Reshaping a nanobody against the very-short-patch repair endonuclease

Let's begin with a phenylalanine, which sits beside a tryptophan and offers its aromatic ring to a binder. It belongs to our target, the very-short-patch repair endonuclease of Enterobacterales, which nicks DNA at G-T mismatches. Nobody has measured binding here; every structure and outcome is a computed prediction.

Here is the target: MRISQEKRSHIMRSIHSKNTKPEIIVDGILSNLDINYMAHCHSLYGKPDFLCEVYKAAIFVNGCFWHGHQCHMFRTPDSTNKYWVSKLQKNSERDIRVVSILNNLCYKVIVVWECALIGKRKLDPLVLQDCLEEWLLAGNGNCEIDSKGLKAMVSSI

And here is the starting nanobody: ELQLVESGGGLVQAGGSLTVSCAASGRISDLYYMGWSRQAPGKERELVAVILWDGSTDYADTVKGRFTISRDNAKNTLYLQMNSLKPEDTAMYYCAAFPFSDDGIRYWGQGTQVTVSG

In silico complex, binder last:
């Protein structure tokens, strides 16, 4: 049994607050999974927002605007603004490099996008919890969670 | 449908200050982000300031330290305070808004002209 009815009710209560920061939503879900994890892991390359060492799992909670995630919430600024395009491109290149380095350290990586956590098309909190638990317990590759659910991370190649 | 109306533009001397405003016809607290873009004749449109739903901001290097973006959710108004103005800041200034759940729809105002002389 993946989760009890009491834990499901607790998860729903913990994420009903308006304007809850994305990281707090993910923290609430992880705390309900009855697993050991560390928040704000500053000692590991890339400084993942969460680390589950038993599963060698690094979790990033990324803002769609700042990380250039193409989704219903964000489009890259008009292409004629070289400064902003360059800034977002640099962030994307850093994100790719972080994943590669963490994979070389034998960590699997998941990115949970802001669009999955807030806004009109956010995932049902129980669906989000199921996606995270499935990846943590059974996943062996890098993944993303966005407003459309869990998917394999897209290679830059 | 969200309508955006800019105001507060005008003629100002180099080194001066000016605040431009953007009045929205709907609740700006429902928006993912808002921003100010500018376009001078014969130049590319430039996004100069952005403010996100969580209040975080960023600026283009050309205006950082001189311009301040802010909003008043109760008045549904976005502001751009422009200090230490230079002739190269002369442009039409446009307000833009991006909803959380919109299917890529972006809202723009008609713009307000800022002219910096000297």
């Amino acid at each position: 049994m993946r989760i009890s009815q009491e834990k499901r009710s607790h998860i729903m209560r913990s994420i009903h607050s308006k304007n809850t920061k994305p990281e707090i939503i993910v923290d609430g879900i992880l705390s309900n999974l009855d697993i050991n994890y560390m928040a704000h892991c500053h000692s590991l390359y890339g400084k993942p927002d969460f680390l589950c060492e038993v599963y060698k799992a690094a979790i990033f909670v990324n803002g769609c605007f700042w990380h250039g995630h193409q989704c219903h919430m964000f489009r890259t600024p008009d292409s004629t603004n070289k400064y902003w395009v360059s800034k977002l491109q640099k962030n994307s290149e850093r994100d790719i490099r972080v994943v590669s380095i963490l994979n070389n350290l034998c960590y699997k990586v998941i990115v949970v996008w802001e669009c999955a956590l807030i806004g009109k098309r956010k995932l049902d909190p129980l669906v989000l919890q199921d996606c995270l638990e499935e990846w943590l317990l059974a996943g062996n590759g890098n993944c993303e969670i966005d407003s459309k659910g869990l998917k394999a991370m897209v290679s830059s190649i | 449908e969200l309508q955006l109306v800019e105001s507060g533009g005008g003629l100002v001397q180099a080194g001066g200050s000016l605040t431009v405003s953007c009045a929205a016809s709907g609740r700006i607290s429902d928006l993912y982000y808002m921003g100010w873009s500018r376009q001078a004749p014969g130049k590319e449109r430039e996004l100069v300031a952005v403010i996100l739903w969580d209040g975080s901001t960023d600026y283009a290097d050309t205006v950082k330290g001189r311009f301040t973006i802010s909003r008043d959710n109760a008045k549904n108004t976005l502001y751009l305070q422009m200090n230490s103005l230079k002739p190269e800041d002369t442009a039409m200034y446009y307000c833009a808004a991006f909803p959380f759940s919109d299917d890529g729809i972006r809202y723009w105002g008609q713009g307000t002209q800022v002219t910096v002389s000297g």

Numbering runs sequentially along each chain, without an antibody scheme, making our phenylalanine F65. Around it gather nanobody residues Y32 and Y33 from the first binding loop, CDR1, and V50 and L52 from CDR2, while CDR3 and the framework touch the target elsewhere. Mutations are always in the nanobody, and the partners I name are on the target. Each variant is compared with its parent, the best design so far.

Take V50L, at a valine resting against F65 and W84. The variant is inferior by the score. Leucine keeps both partners and adds W66, and the nanobody's Y59 backbone gains a hydrogen bond to Y83, so the contacts don't explain the loss.

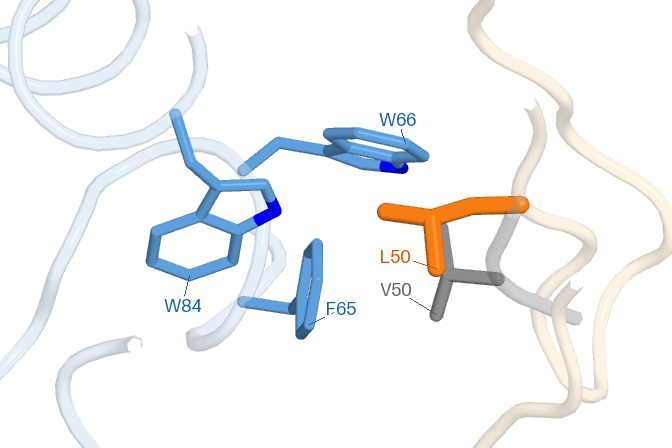
V50L beside F65, W66 and W84, with the old side chain gray, the new one orange and target residues blue. In every panel, a dashed line is a polar contact in that particular model; the discussion ignores those that don't recur across predictions.

Now we pair L52D with F100Y. L52 lies against F65 and W66, while F100, in CDR3, touches M73, I118 and G119. By the score, this pair is far inferior, and no reliable placement emerges. Both mutations add polarity at greasy contacts, and either could be responsible.

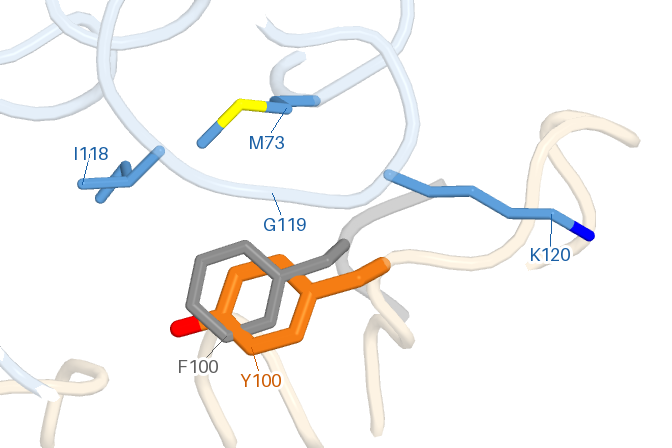
F100Y, overlaid on the parent's pose, with target residues M73, I118, G119 and K120.

L52A alone trims that same leucine on F65 and W66 to a methyl group. The result is inferior, with an uncertain pose. Alanine is probably too short to cover the two rings.

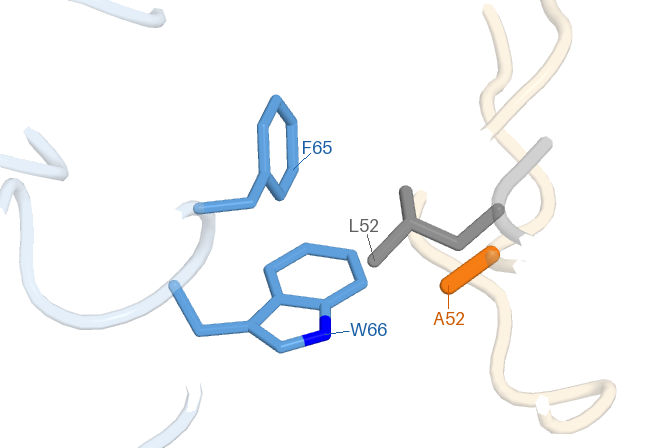
L52A with target residues F65 and W66.

Over in CDR1, Y32G replaces a tyrosine that nestles against F65, M73 and E114 and hydrogen-bonds to E114 and the F65 backbone. This variant scores as far inferior. Its position on the target is unresolved, plausibly because glycine gives up both ring and hydroxyl while loosening the loop.

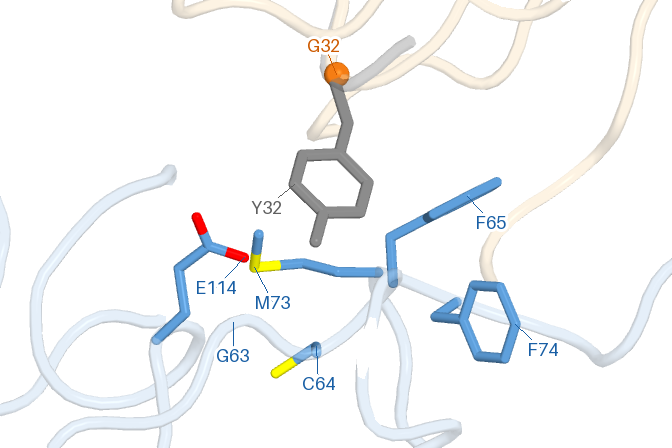
Y32G, overlaid on the parent's pose, near target residues F65, M73 and E114.

Next, L52A comes with R106A, changing the leucine on F65 and W66 and a CDR3 arginine that forms a salt bridge with D78. The combination is inferior by the score and cannot be placed with confidence. L52A alone fares similarly, so we learn little about the arginine.

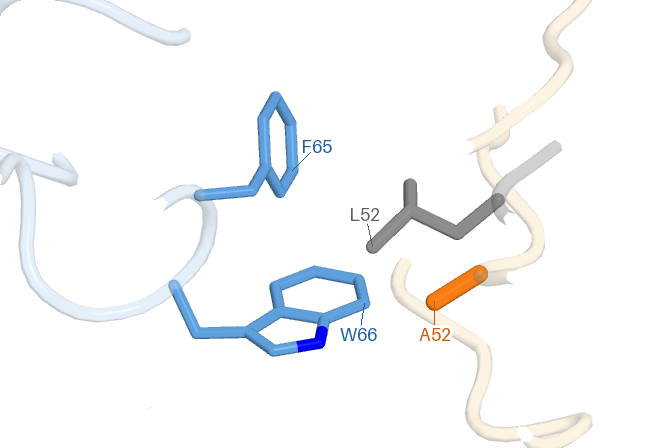
L52A, from the paired variant, with target residues F65 and W66.

S56R changes a CDR2 serine that only grazes W66. It proves superior by the score and becomes the parent. Arginine lies against W66, perhaps because a long, positively charged side chain suits an electron-rich ring. Elsewhere, the nanobody's Y33 gains contact with F74, and its R106 hydrogen-bonds to the R75 backbone.

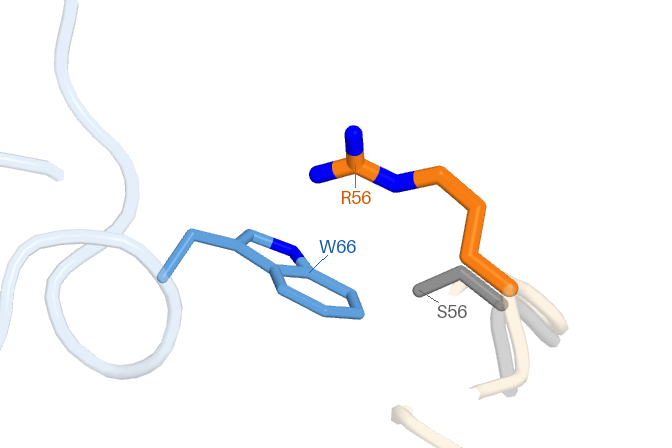
S56R with target residue W66.

With R56 carried forward, consider Y32L. The tyrosine has its earlier partners and now also hydrogen-bonds to the C64 backbone. The variant is far inferior, and its pose is in doubt. Leucine is hydrophobic but has no ring or hydroxyl, which suggests that greasiness alone is insufficient here.

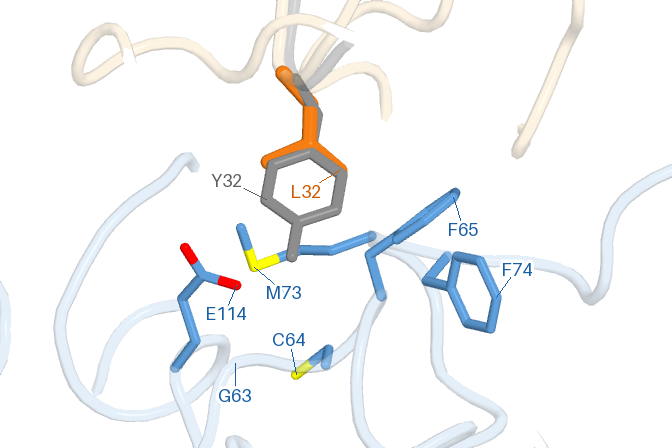
Y32L near target residues C64, F65, M73 and E114.

L52S puts a small polar residue where leucine spans F65 and W66. By the score, it is inferior. Serine retains W66 but loses F65. Although the nanobody's V50 picks up W66, its Y32 loses the bond to C64 and its Y33 leaves F74. Poorer coverage of F65 is a likely cause.

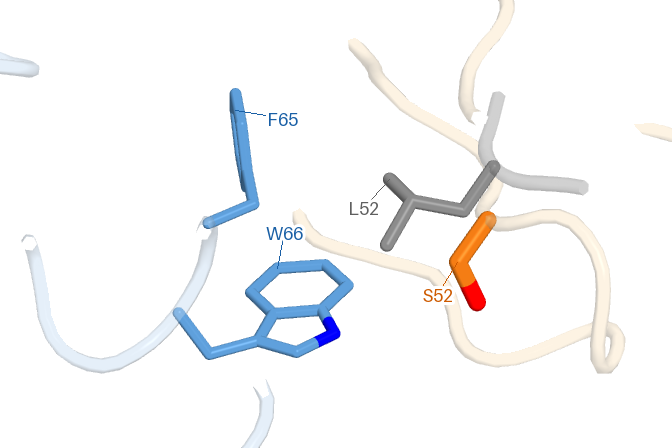
L52S with target residues F65 and W66.

Further along CDR2, D58L replaces an aspartate that touches W66 and W84 and forms a salt bridge with K87. This one comes out far inferior, with no dependable pose. Leucine might seem a natural neighbor for tryptophans, but it cannot pair with the lysine's charge, and that may be the cost.

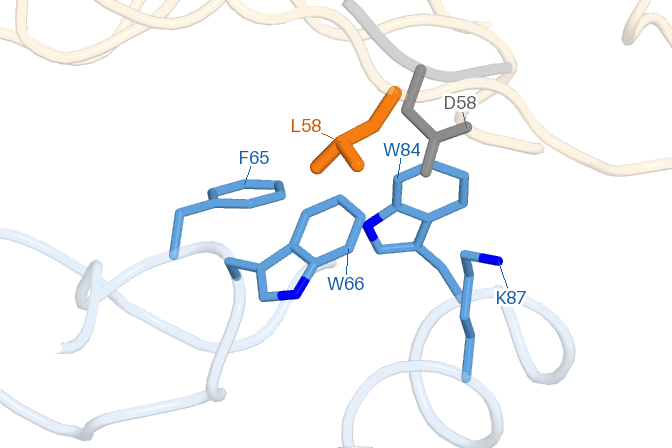
D58L with target residues F65, W66, W84 and K87.

In CDR3, D102R and R106Q arrive together. In this parent, D102 makes a salt bridge with R121, and R106 bonds to the R75 backbone. The score marks the variant as far inferior. Its contacts are uncertain; repulsion between the new arginine and the target's R121 is plausible, but we cannot separate the mutations.

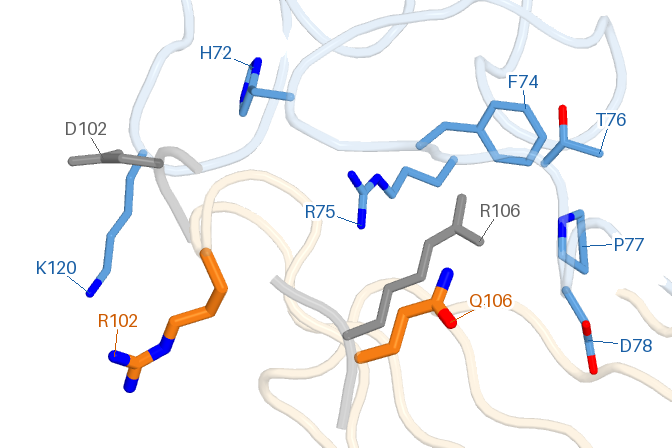
R106Q and D102R near target residues H72, R75, D78 and K120.

Now L52S is joined by W53Y. Beside the leucine on F65 and W66, W53 touches P22 and I118 and hydrogen-bonds to E114. The pair is far inferior by the score. Tyrosine preserves those contacts, while serine merely brushes W66. The nanobody's Y33 and V50 gain contact with W66, but its Y32, Y33 and L47 lose interactions with C64, F74 and W84, respectively. Since L52S alone costs less, the smaller ring at 53 probably adds to the damage.

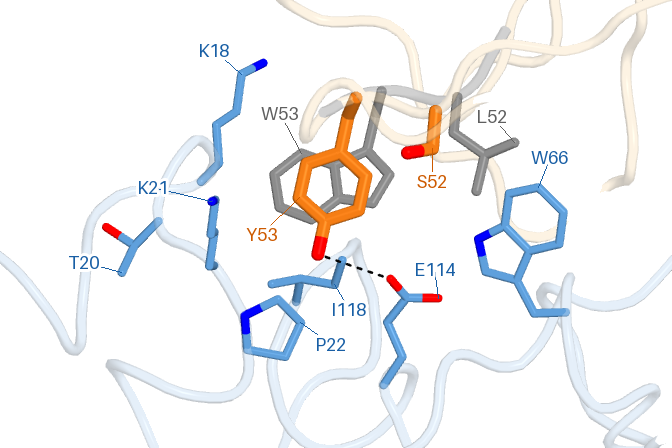
W53Y and L52S near target residues P22, W66, E114 and I118.

F98K and S101D change two CDR3 residues: F98 has no steady partner, and S101 just skims H72. This variant is superior by the score, so both mutations are carried forward. K98 rests on M73 and hydrogen-bonds to the backbones of H72 and M73, while D101 forms a salt bridge with R121. Either gain may outweigh what is lost, namely the nanobody's Y33 contact with F74 and its R106 bond to R75.

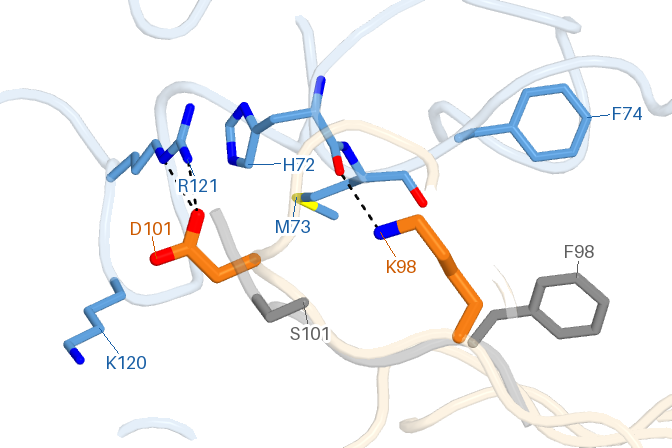
S101D and F98K with target residues H72, M73, F74, K120 and R121.

Then come R56F and K98A, replacing the arginine on W66 and the lysine bonded to H72 and M73. The outcome is far inferior, with no trustworthy placement. Alanine cannot make the lysine's hydrogen bonds, though losing the arginine may matter too.

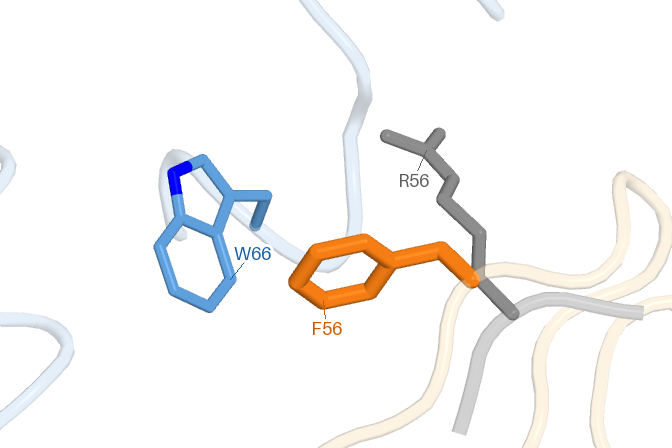
R56F with target residue W66.

V50Y puts an aromatic ring where valine meets F65 and W84. By the score, it is far inferior. Tyrosine still touches both, but the nanobody's R56 comes away from W66. Together with V50L, this suggests that there is little room for extra bulk.

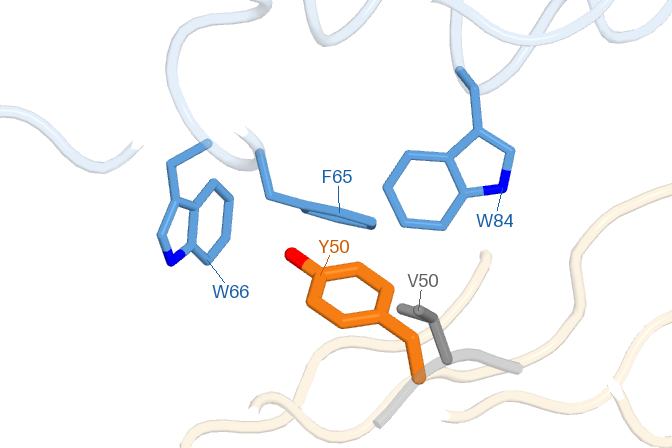
V50Y with target residues F65, W66 and W84.

Y32I places a branched side chain where tyrosine engages C64, F65, M73 and E114. The variant is far inferior to its parent, and the pose is unsettled. Like leucine, isoleucine presumably cannot stand in for a flat ring that also makes hydrogen bonds.

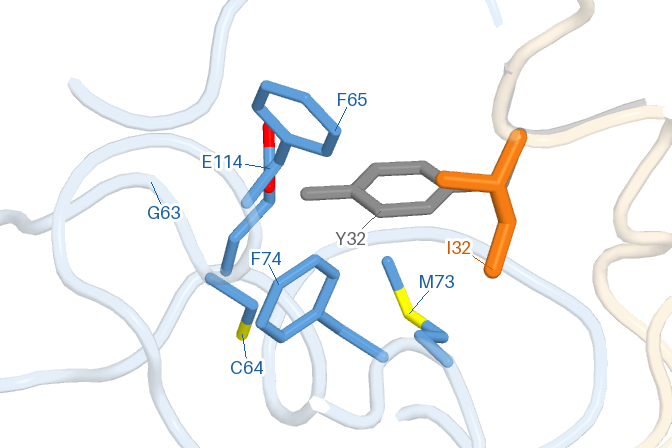
Y32I, overlaid on the parent's pose, near target residues C64, F65, M73 and E114.

Y32F with D58L takes the hydroxyl from the tyrosine bonded to E114 and the charge from the aspartate paired with K87. Together they score as far inferior, leaving no clear pose. D58L is already very costly alone, so this doesn't isolate the hydroxyl's worth.

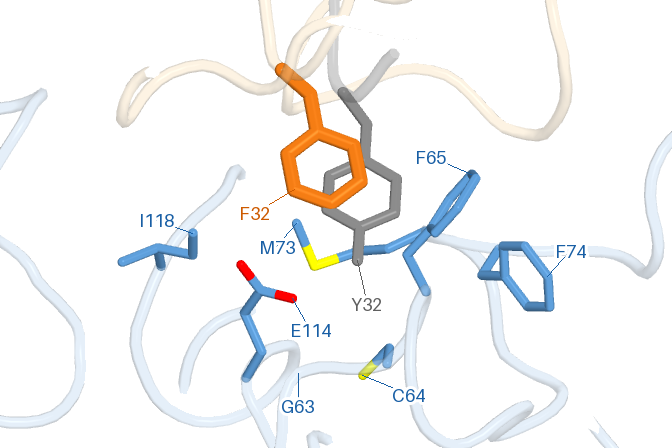
Y32F near target residues C64, F65, M73 and E114.

L52V with I105P shortens the leucine on F65 and W66 and changes a CDR3 isoleucine with no consistent target contact. The variant is superior by the score, and both mutations stay. Valine keeps both aromatic partners, and proline lightly touches R75. The nanobody's W53 gains packing against E114, while its G104 loses a backbone bond to H72. Valine may fit more neatly, or proline may stiffen the loop; neither can take sole credit.

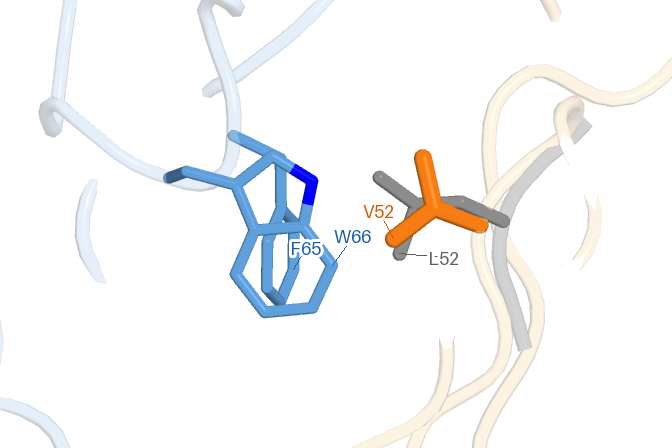
L52V with target residues F65 and W66.

That variant is the best overall. It carries L52V, S56R, F98K, S101D and I105P, is far superior to the start by the score, and has a confidently predicted interface.

Here is its sequence: ELQLVESGGGLVQAGGSLTVSCAASGRISDLYYMGWSRQAPGKERELVAVIVWDGRTDYADTVKGRFTISRDNAKNTLYLQMNSLKPEDTAMYYCAAKPFDDDGPRYWGQGTQVTVSG

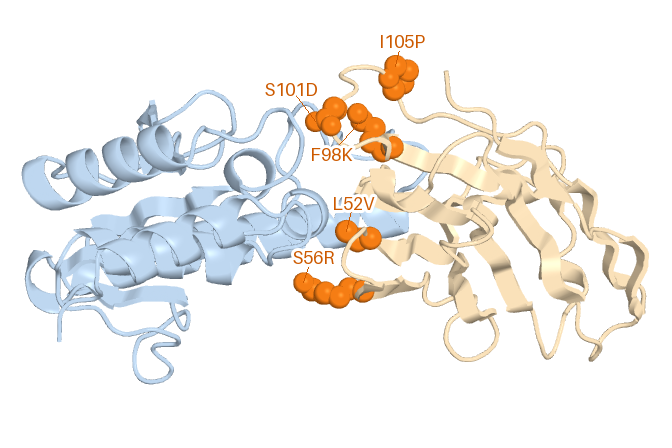
The final complex, with the target pale blue, the nanobody pale orange and side chains that differ from the start as orange spheres.

So what does this target want? The predictions favor a close hydrophobic fit over its F65, W66 and W84, with a compact valine at nanobody position 50 and valine or leucine at 52. They favor tyrosine at 32 and probably tryptophan at 53, rings that also hydrogen-bond to the target's E114. Around that core, they favor arginine at 56 against W66 and aspartate at 58 opposite K87. In CDR3, they support lysine at 98 and aspartate at 101 as a pair, and proline at 105 only as tested with V52. In the final model, K98 and D101 bond to the target's backbone at H72 and K120, F100 covers M73 and I118, and the nanobody's D103 supplies the salt bridge to R121.

The predictions argue against extra bulk at 50, tiny or polar residues at 52, nonaromatic residues at 32, and trading the charge at 58 for a greasy side chain.